The target is a bacterial SCP2 domain-containing protein.

Target sequence: MSETATAVQQIFDGMPERLNKGAAQGLDCVIQYELTGEGGGSHHTVIKDGSCEVVEGTHAKPSMTVTMDASDFVDMTQGRLDGMTAFMSGKLKVSGDMGLAMRLQTLFA

Starting nanobody, with each chain numbered sequentially: QVQLVESGGGLVQPGGSLRLSCAASGSFTENTINGWYRQAPGKQRELVAHIDGGGYTNYADSVKGRFTISRDNAKNTVYLQMNSLKPEDTAVYYCNEVKYYYDEDEGYYPAPGDSWGQGTQVTVSS

Backbone model:
Amino acid sequence: MSETATAVQQIFDGMPERLNKGAAQGLDCVIQYELTGEGGGSHHTVIKDGSCEVVEGTHAKPSMTVTMDASDFVDMTQGRLDGMTAFMSGKLKVSGDMGLAMRLQTLFA
Amino acid sequence: QVQLVESGGGLVQPGGSLRLSCAASGSFTENTINGWYRQAPGKQRELVAHIDGGGYTNYADSVKGRFTISRDNAKNTVYLQMNSLKPEDTAVYYCNEVKYYYDEDEGYYPAPGDSWGQGTQVTVSS
Repeated sequence: MSETATAVQQIFDGMPERLNKGAAQGLDCVIQYELTGEGGGSHHTVIKDGSCEVVEGTHAKPSMTVTMDASDFVDMTQGRLDGMTAFMSGKLKVSGDMGLAMRLQTLFA
Repeated sequence: QVQLVESGGGLVQPGGSLRLSCAASGSFTENTINGWYRQAPGKQRELVAHIDGGGYTNYADSVKGRFTISRDNAKNTVYLQMNSLKPEDTAVYYCNEVKYYYDEDEGYYPAPGDSWGQGTQVTVSS
């Protein structure tokens, strides 16, 4: 398993504990992650009642989808790549609920 | 092409406050995201805060609880209220504007070209 794949797995494994419960209040949504390149894969998070569950694979009807290279995702999550910078440069692609996308950094600080 | 002009920087003592303003030549819409970034000597430019068309804000961890971003659509101006300033807040502060569009096949994408101001120096002397 590559360093990127290990980092991606650790990031998703840690999401439930890193969820900002205050920021997640009132949310009932599914965030799909489609990571490309080495270490990539499909995961989605189900956010409801201030908690988060991580599920491997693709949800049938996500609220929004994040698409990016797995190594860029690791960089962004670990603070080496700002999310707005990633969006402006085309490294981060977003579809669905843009308001939810803007809240991602606050949700998983 | 949007022009952004920052003002309000200066020299301040630790624990002091400053309010930065960023005047835009164009209007803000619901698809306009405004931000403040900063760059200290020898460091990469980093996000400080951003605000979207719905008023949703996001802050870097290092400034949460001390800084407040706001925008006044009637004045085409974005503000950064900086309280409890520390020497590590010393930097050139840049405002930024991103307009975005939606394509059913491509998702959201930014308008061509970045819009950045010239920067305003904030110095917190120890």

All structures and effects here were computed rather than measured, each effect resting on a prediction model's assessment of the interface.

## Design 1: position 58

Mutating N to F at position 58, in CDR2, was computed to be favorable. The asparagine had hydrogen-bonded to target helix residues Q105 and T106, whereas the phenylalanine lay against Q105. Covering that side chain with a nonpolar surface may have been worth more than polar bonds that compete with water. This design became the baseline.

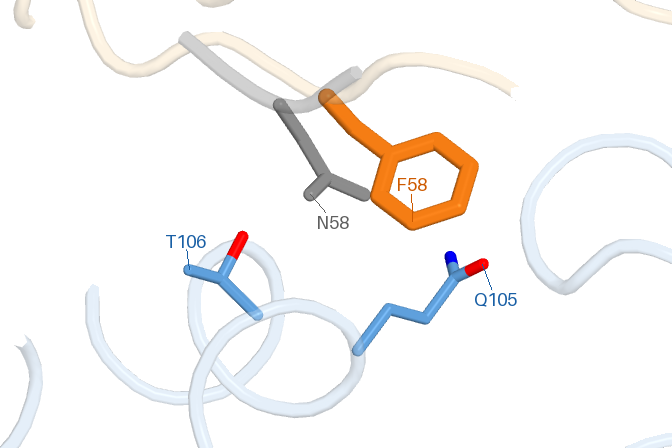
N to F at position 58 beside target Q105 and T106, with the old side chain gray, the new one orange and target residues blue. These views use one predicted model apiece and draw its polar contacts as dashes; the description keeps to bonds found in a majority of the models.

## Design 2: position 110

P to F at position 110, in CDR3, made binding far less likely, by the model. The proline had rested on target helix residues F87 and M88, and the variant could not be placed reliably. A larger ring and a freer backbone may have disturbed how this loop sat.

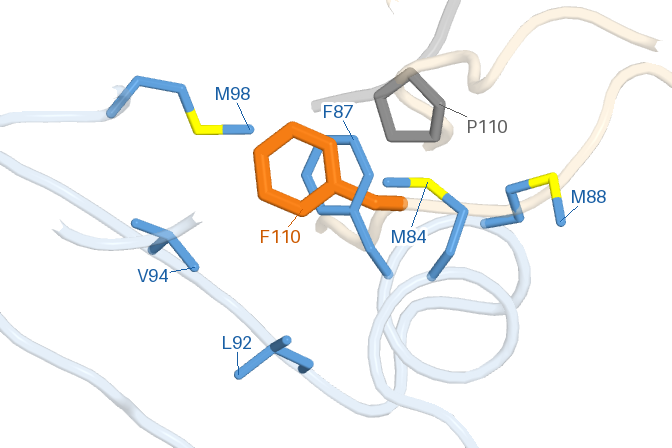
P to F at position 110, overlaid on the earlier pose, near target F87, M88, V94 and M98.

## Design 3: positions 56 and 109

Y to L at position 56, with Y to W at position 109, was computed to be unfavorable. In CDR2, L56 kept the tyrosine's contacts with target M102 and R103 but could not hydrogen-bond to T106. In CDR3, W109 exchanged a glancing contact with target F87 for packing against K93. The missing hydroxyl was a plausible cost, though neither mutation was tested alone.

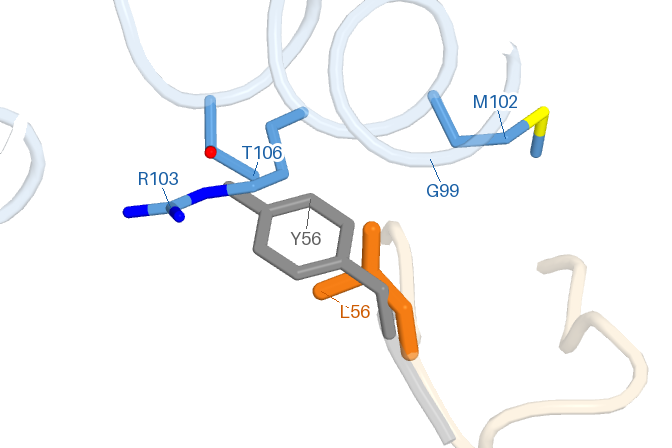
Y to L at position 56, near target M102, R103 and T106.

## Design 4: positions 56 and 110

With Y to H at position 56 and P to L at position 110, the nanobody was much less likely to bind, by the model. Both the tyrosine's contacts with target M102, R103 and T106 and the proline's with F87 and M88 were at stake. No dependable pose emerged to show which mattered more.

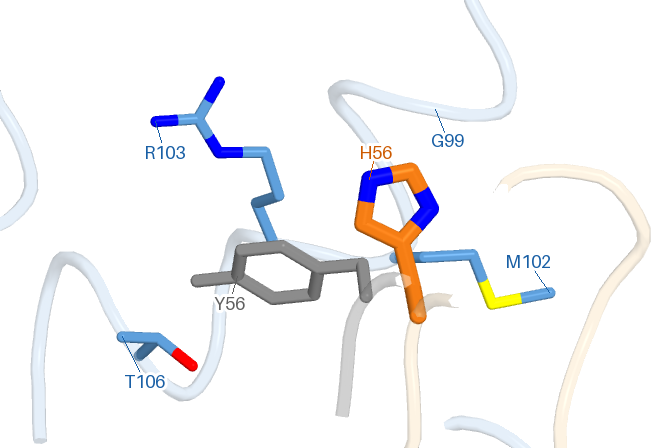
Y to H at position 56, near target M102, R103 and T106.

## Design 5: positions 58 and 98

Combining F to H at position 58 and V to W at position 98 was computed to be strongly unfavorable. Binder F58 had covered target Q105, and binder V98, in CDR3, had touched M88. Tryptophan may have been too bulky there, but the pose was uncertain and the more polar histidine could also have contributed.

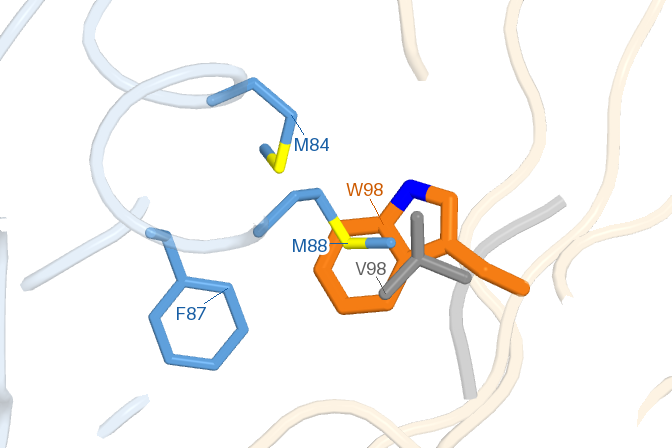
V to W at position 98, near target M84, F87 and M88.

## Design 6: positions 58 and 108

F to A at position 58 and Y to D at position 108 left binding far less likely, by the model. In CDR3, Y108 had nestled among target F87, V94, S95 and M98, hydrogen-bonding backbone to backbone with strand residue V94 and also to the backbone of G96. Aspartate, small and charged, retained only S95. Binder A58 made no lasting contact, the pose moved, and binder P110 lost target F87.

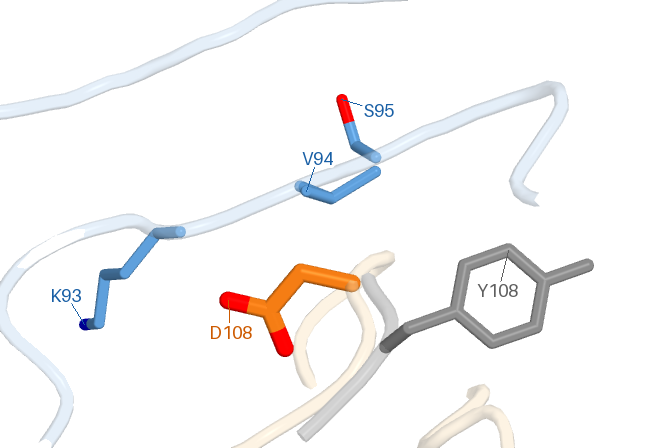
Y to D at position 108, with the old binder overlaid on the new pose, near target K93, V94 and S95.

## Design 7: positions 52 and 56

The CDR2 pair D to F at position 52 and Y to E at position 56 was computed to be unfavorable. F52 added target M84 to the aspartate's contact with M102. E56, however, lost target M102 and T106 and only grazed R103. Despite the opposite charges, no salt bridge appeared to compensate for the missing ring.

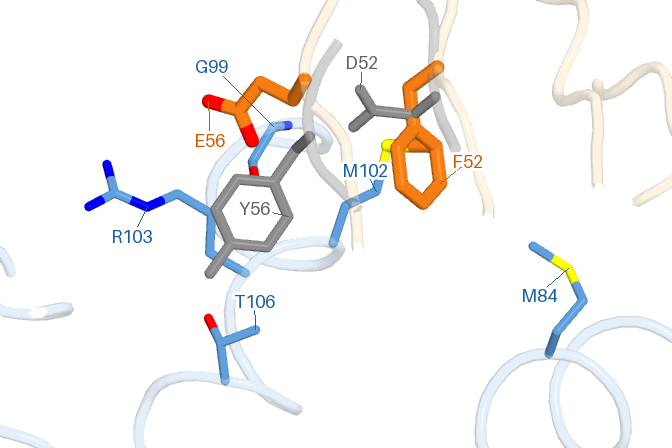
D to F at position 52 and Y to E at position 56, near target M84, M102, R103 and T106.

## Design 8: positions 33 and 108

By the model, I to K at position 33 with Y to N at position 108 made binding much less likely. No pose could be trusted. In CDR1, I33 had lain against target M84 and M102, where a charge would probably be costly to bury, and asparagine lacked the ring that binder Y108 had set against target F87 and M98.

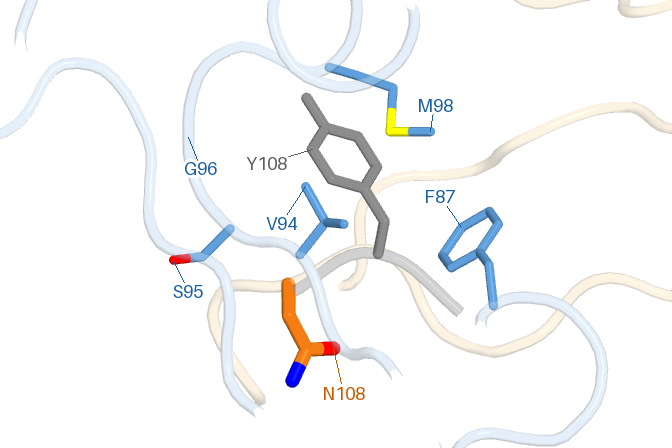
Y to N at position 108, near target F87, V94, S95, G96 and M98.

## Design 9: positions 56 and 107

Y to D at position 56, together with G to L at position 107, was computed to be highly unfavorable. The model found no convincing placement. Aspartate offered little to replace the tyrosine's packing against target M102 and R103. In CDR3, G107 had only brushed target V94 and S95, but leucine may have crowded that strand or restricted the loop.

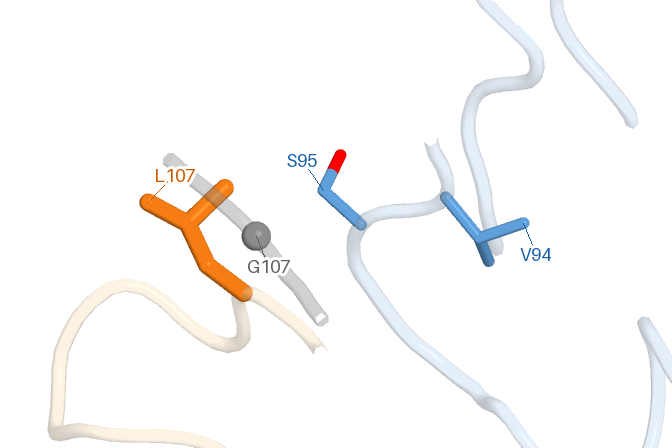
G to L at position 107, beside target V94 and S95.

## Design 10: positions 96 and 109

N to V at position 96 and Y to N at position 109 made the nanobody more likely to bind, by the model. At the base of CDR3, binder N96 had scarcely reached target M88, while valine settled against M84, a sensible partner for a nonpolar side chain. N109 remained peripheral, near target F87 and K93. Elsewhere, framework Y37 gained hydrogen bonding to target T85, including its backbone, and binder D114 met M88. Both mutations entered the baseline, their separate contributions unknown.

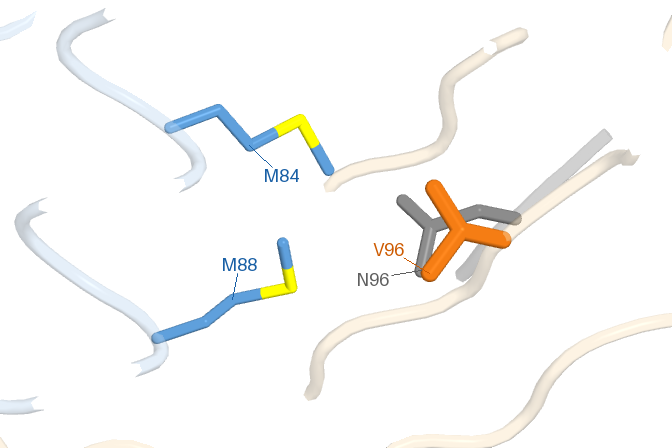
N to V at position 96, near target M84 and M88.

## Design 11: positions 52 and 98

Changing D to N at position 52 and V to S at position 98 was computed to be very unfavorable. Binder D52 had contacted target M102, and binder V98 had lain against F87 and M88. Serine would cover that hydrophobic patch poorly, but without a reliable pose the loss of the aspartate's charge could not be ruled out as a cause.

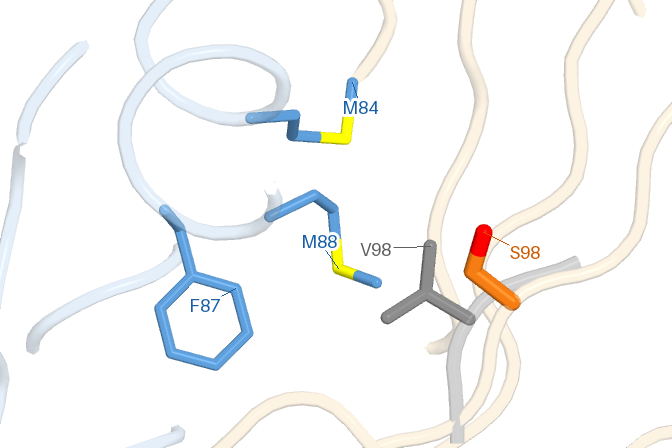
V to S at position 98, near target M84, F87 and M88.

## Design 12: positions 56 and 58

Binding was less likely, by the model, after Y to E at position 56 and F to G at position 58. E56 still touched target R103 but lost the hydrogen bond to T106, and G58 left Q105 uncovered. Binder H50 traded target M84 for M102. Removing both rings probably left CDR2 too little surface against this helix.

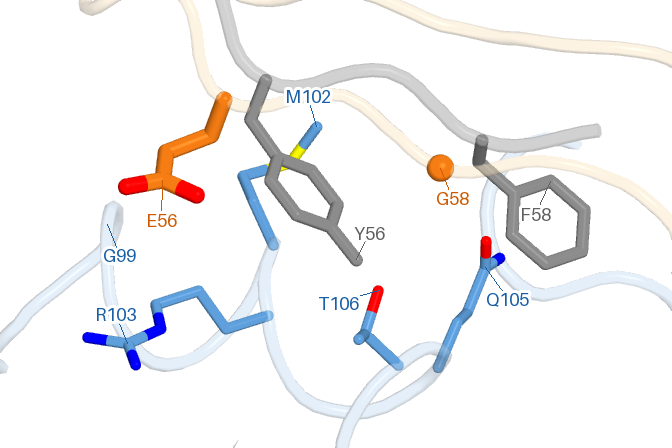
Y to E at position 56 and F to G at position 58, near target M102, R103, Q105 and T106.

## Design 13: positions 58 and 108

F to V at position 58 with Y to F at position 108 was computed to be about neutral. V58 still covered target Q105. F108 kept target F87, V94, M98 and the backbone bond to V94, losing S95 and the bond to G96. Binder Y56 gained packing against target T106, and binder V98 against M84. The tyrosine hydroxyl at 108 thus seemed dispensable here, and the baseline was retained.

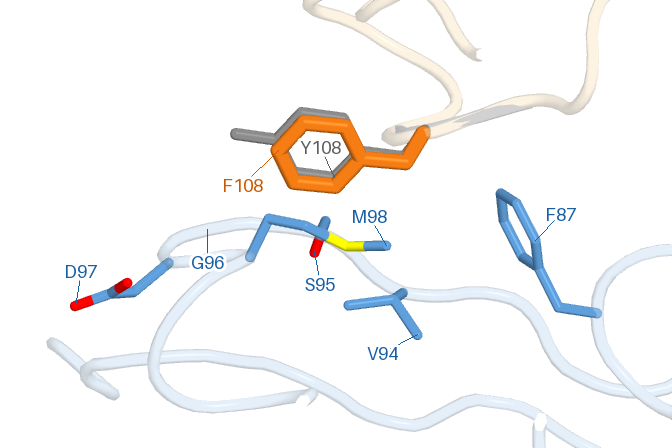
Y to F at position 108, near target F87, V94, S95, G96 and M98.

## Design 14: positions 109 and 114

The mutations N to V at position 109 and D to I at position 114 were computed to be favorable together. V109 only skimmed target F87, much as asparagine had. In CDR3, I114 kept the aspartate's contact with target M88, plausibly improving it by putting hydrocarbon rather than charge beside methionine. Binder E106 also gained a salt bridge to target K93. Both mutations were carried into the baseline.

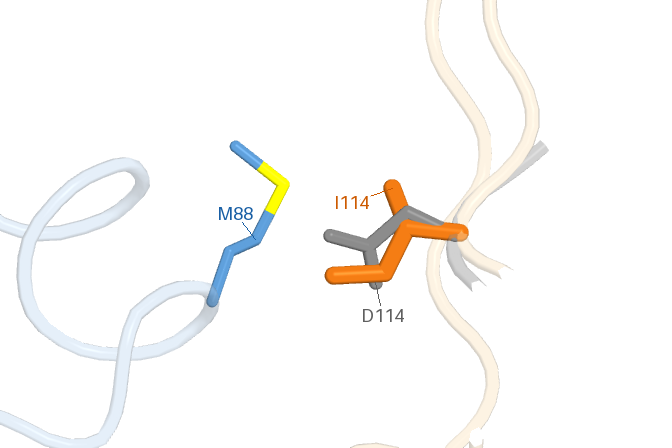
D to I at position 114, beside target M88.

## Design 15: positions 33 and 56

I to T at position 33 plus Y to N at position 56 made binding less likely, by the model. T33 lost target M102 and hardly reached M84. N56 gave up target R103 and T106, keeping only faint contact with G99 and M102. These smaller, polar residues appeared to leave the methionines poorly covered.

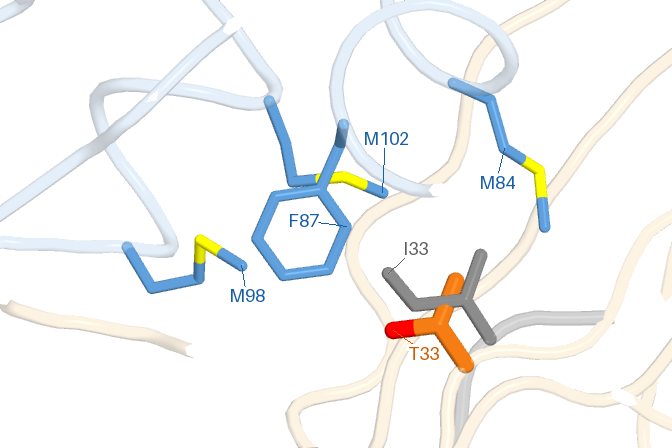
I to T at position 33, near target M84, F87, M98 and M102.

## Design 16: positions 98 and 110

V to I at position 98 and P to F at position 110 were computed to be strongly unfavorable as a pair. Both original residues had touched target M88, and the variant's placement was unresolved. Since F110 alone had been damaging on an earlier baseline, this said little about isoleucine.

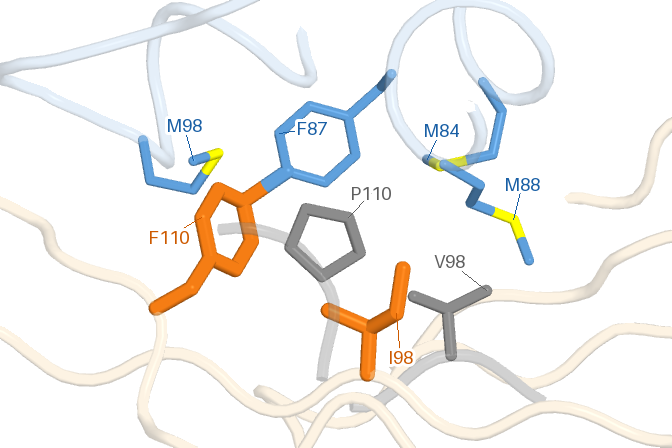
V to I at position 98 and P to F at position 110, near target M84, F87, M88 and M98.

## Design 17: positions 58 and 110

With F to N at position 58 and P to F at position 110, binding was far less likely, by the model. The design undid the favorable packing against target Q105 and removed the proline from F87 and M88. Again no credible pose emerged.

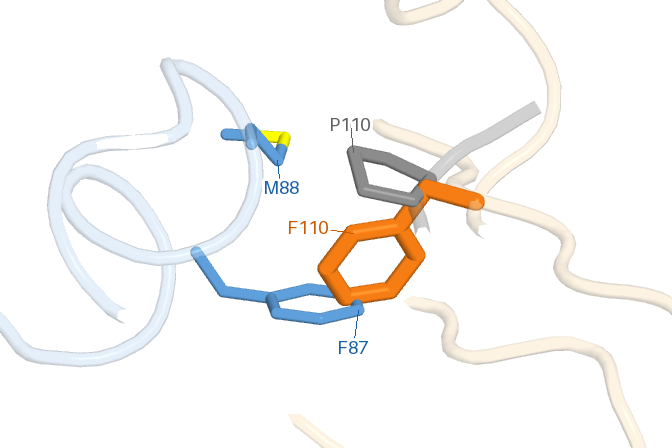
P to F at position 110, overlaid on the earlier pose, near target F87 and M88.

## Design 18: positions 110 and 111

P to F at position 110 with A to K at position 111 left the likelihood of binding about unchanged, by the model. F110 left target M88 and adopted Y108's role, contacting F87, V94, S95 and M98 and bonding to V94's backbone. Binder P112 took the proline's place on target F87 and M88, which K111 approached only faintly at F87, where alanine had made no regular contact.

Binder Y108 lost target F87, Y37 lost D82, and V98 gained M84. The loop had apparently slid by two residues, though the contacts did not explain why it did so here. The baseline stood.

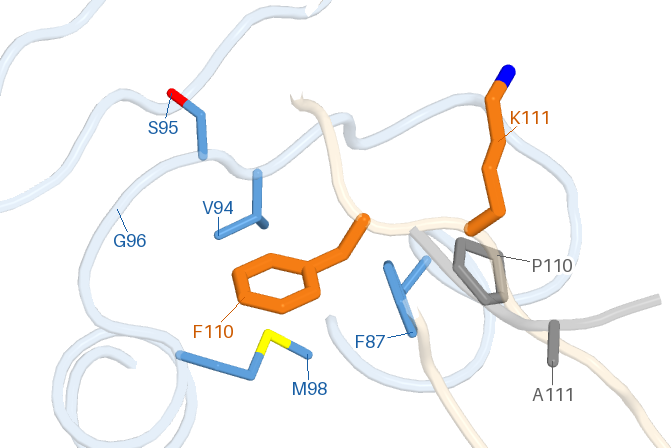
P to F at position 110, made with A to K at position 111, with the old binder overlaid on the new pose near target F87, V94 and M98.

## Design 19: positions 108 and 110

Y to G at position 108 with P to F at position 110 was computed to be roughly neutral. G108 merely grazed target S95, while F110 again took over the aromatic site and the backbone bond to V94. Binder P112 covered target F87 and M88, V109 reached V94, and Y37 lost its packing against D82. The site seemed to need a ring, which either position could supply. The baseline was kept.

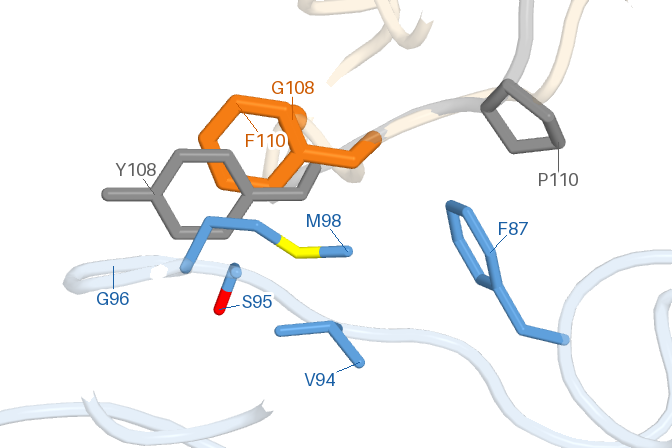
Y to G at position 108 and P to F at position 110, with the old binder overlaid on the new pose near target F87, V94 and M98.

## What the predictions favor

Design 14 was the best overall, with a confidently modelled interface, and was far more likely to bind than the start, by the model. It carried N to F at position 58, N to V at position 96, Y to V at position 109 and D to I at position 114.

Final sequence: QVQLVESGGGLVQPGGSLRLSCAASGSFTENTINGWYRQAPGKQRELVAHIDGGGYTFYADSVKGRFTISRDNAKNTVYLQMNSLKPEDTAVYYCVEVKYYYDEDEGYVPAPGISWGQGTQVTVSS

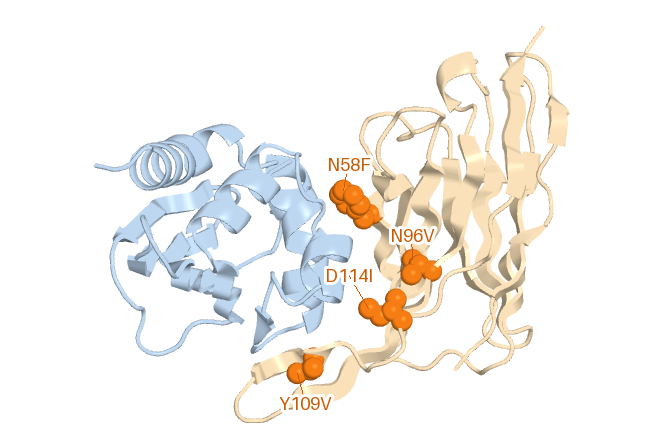
The final complex, with the target pale blue, the binder pale orange and side chains that differ from the start as orange spheres.

The predictions favored nonpolar cover for target M84, F87, M88 and M102, supplied by binder I33, V96, V98, P110 and I114, with support from L47, Y100 and W116. They also favored an aromatic ring at binder position 108 against target F87, V94 and M98, with backbone pairing to V94. In CDR2, they favored tyrosine at 56 against target M102, R103 and T106, and a hydrophobic residue at 58 over Q105. Polar contacts completed the interface, from binder Y37 to target D82 and T85, H50 to Q105, and E106 to K93. Binder position 109 made little contact and accepted varied side chains.

The predictions disfavored polar or charged replacements at binder positions 33 and 108, every replacement tried at 56, and both serine and tryptophan at 98, although all were tested alongside other mutations. Replacing P110 was tolerated only when the loop shifted to restore both the ring and a proline against the target.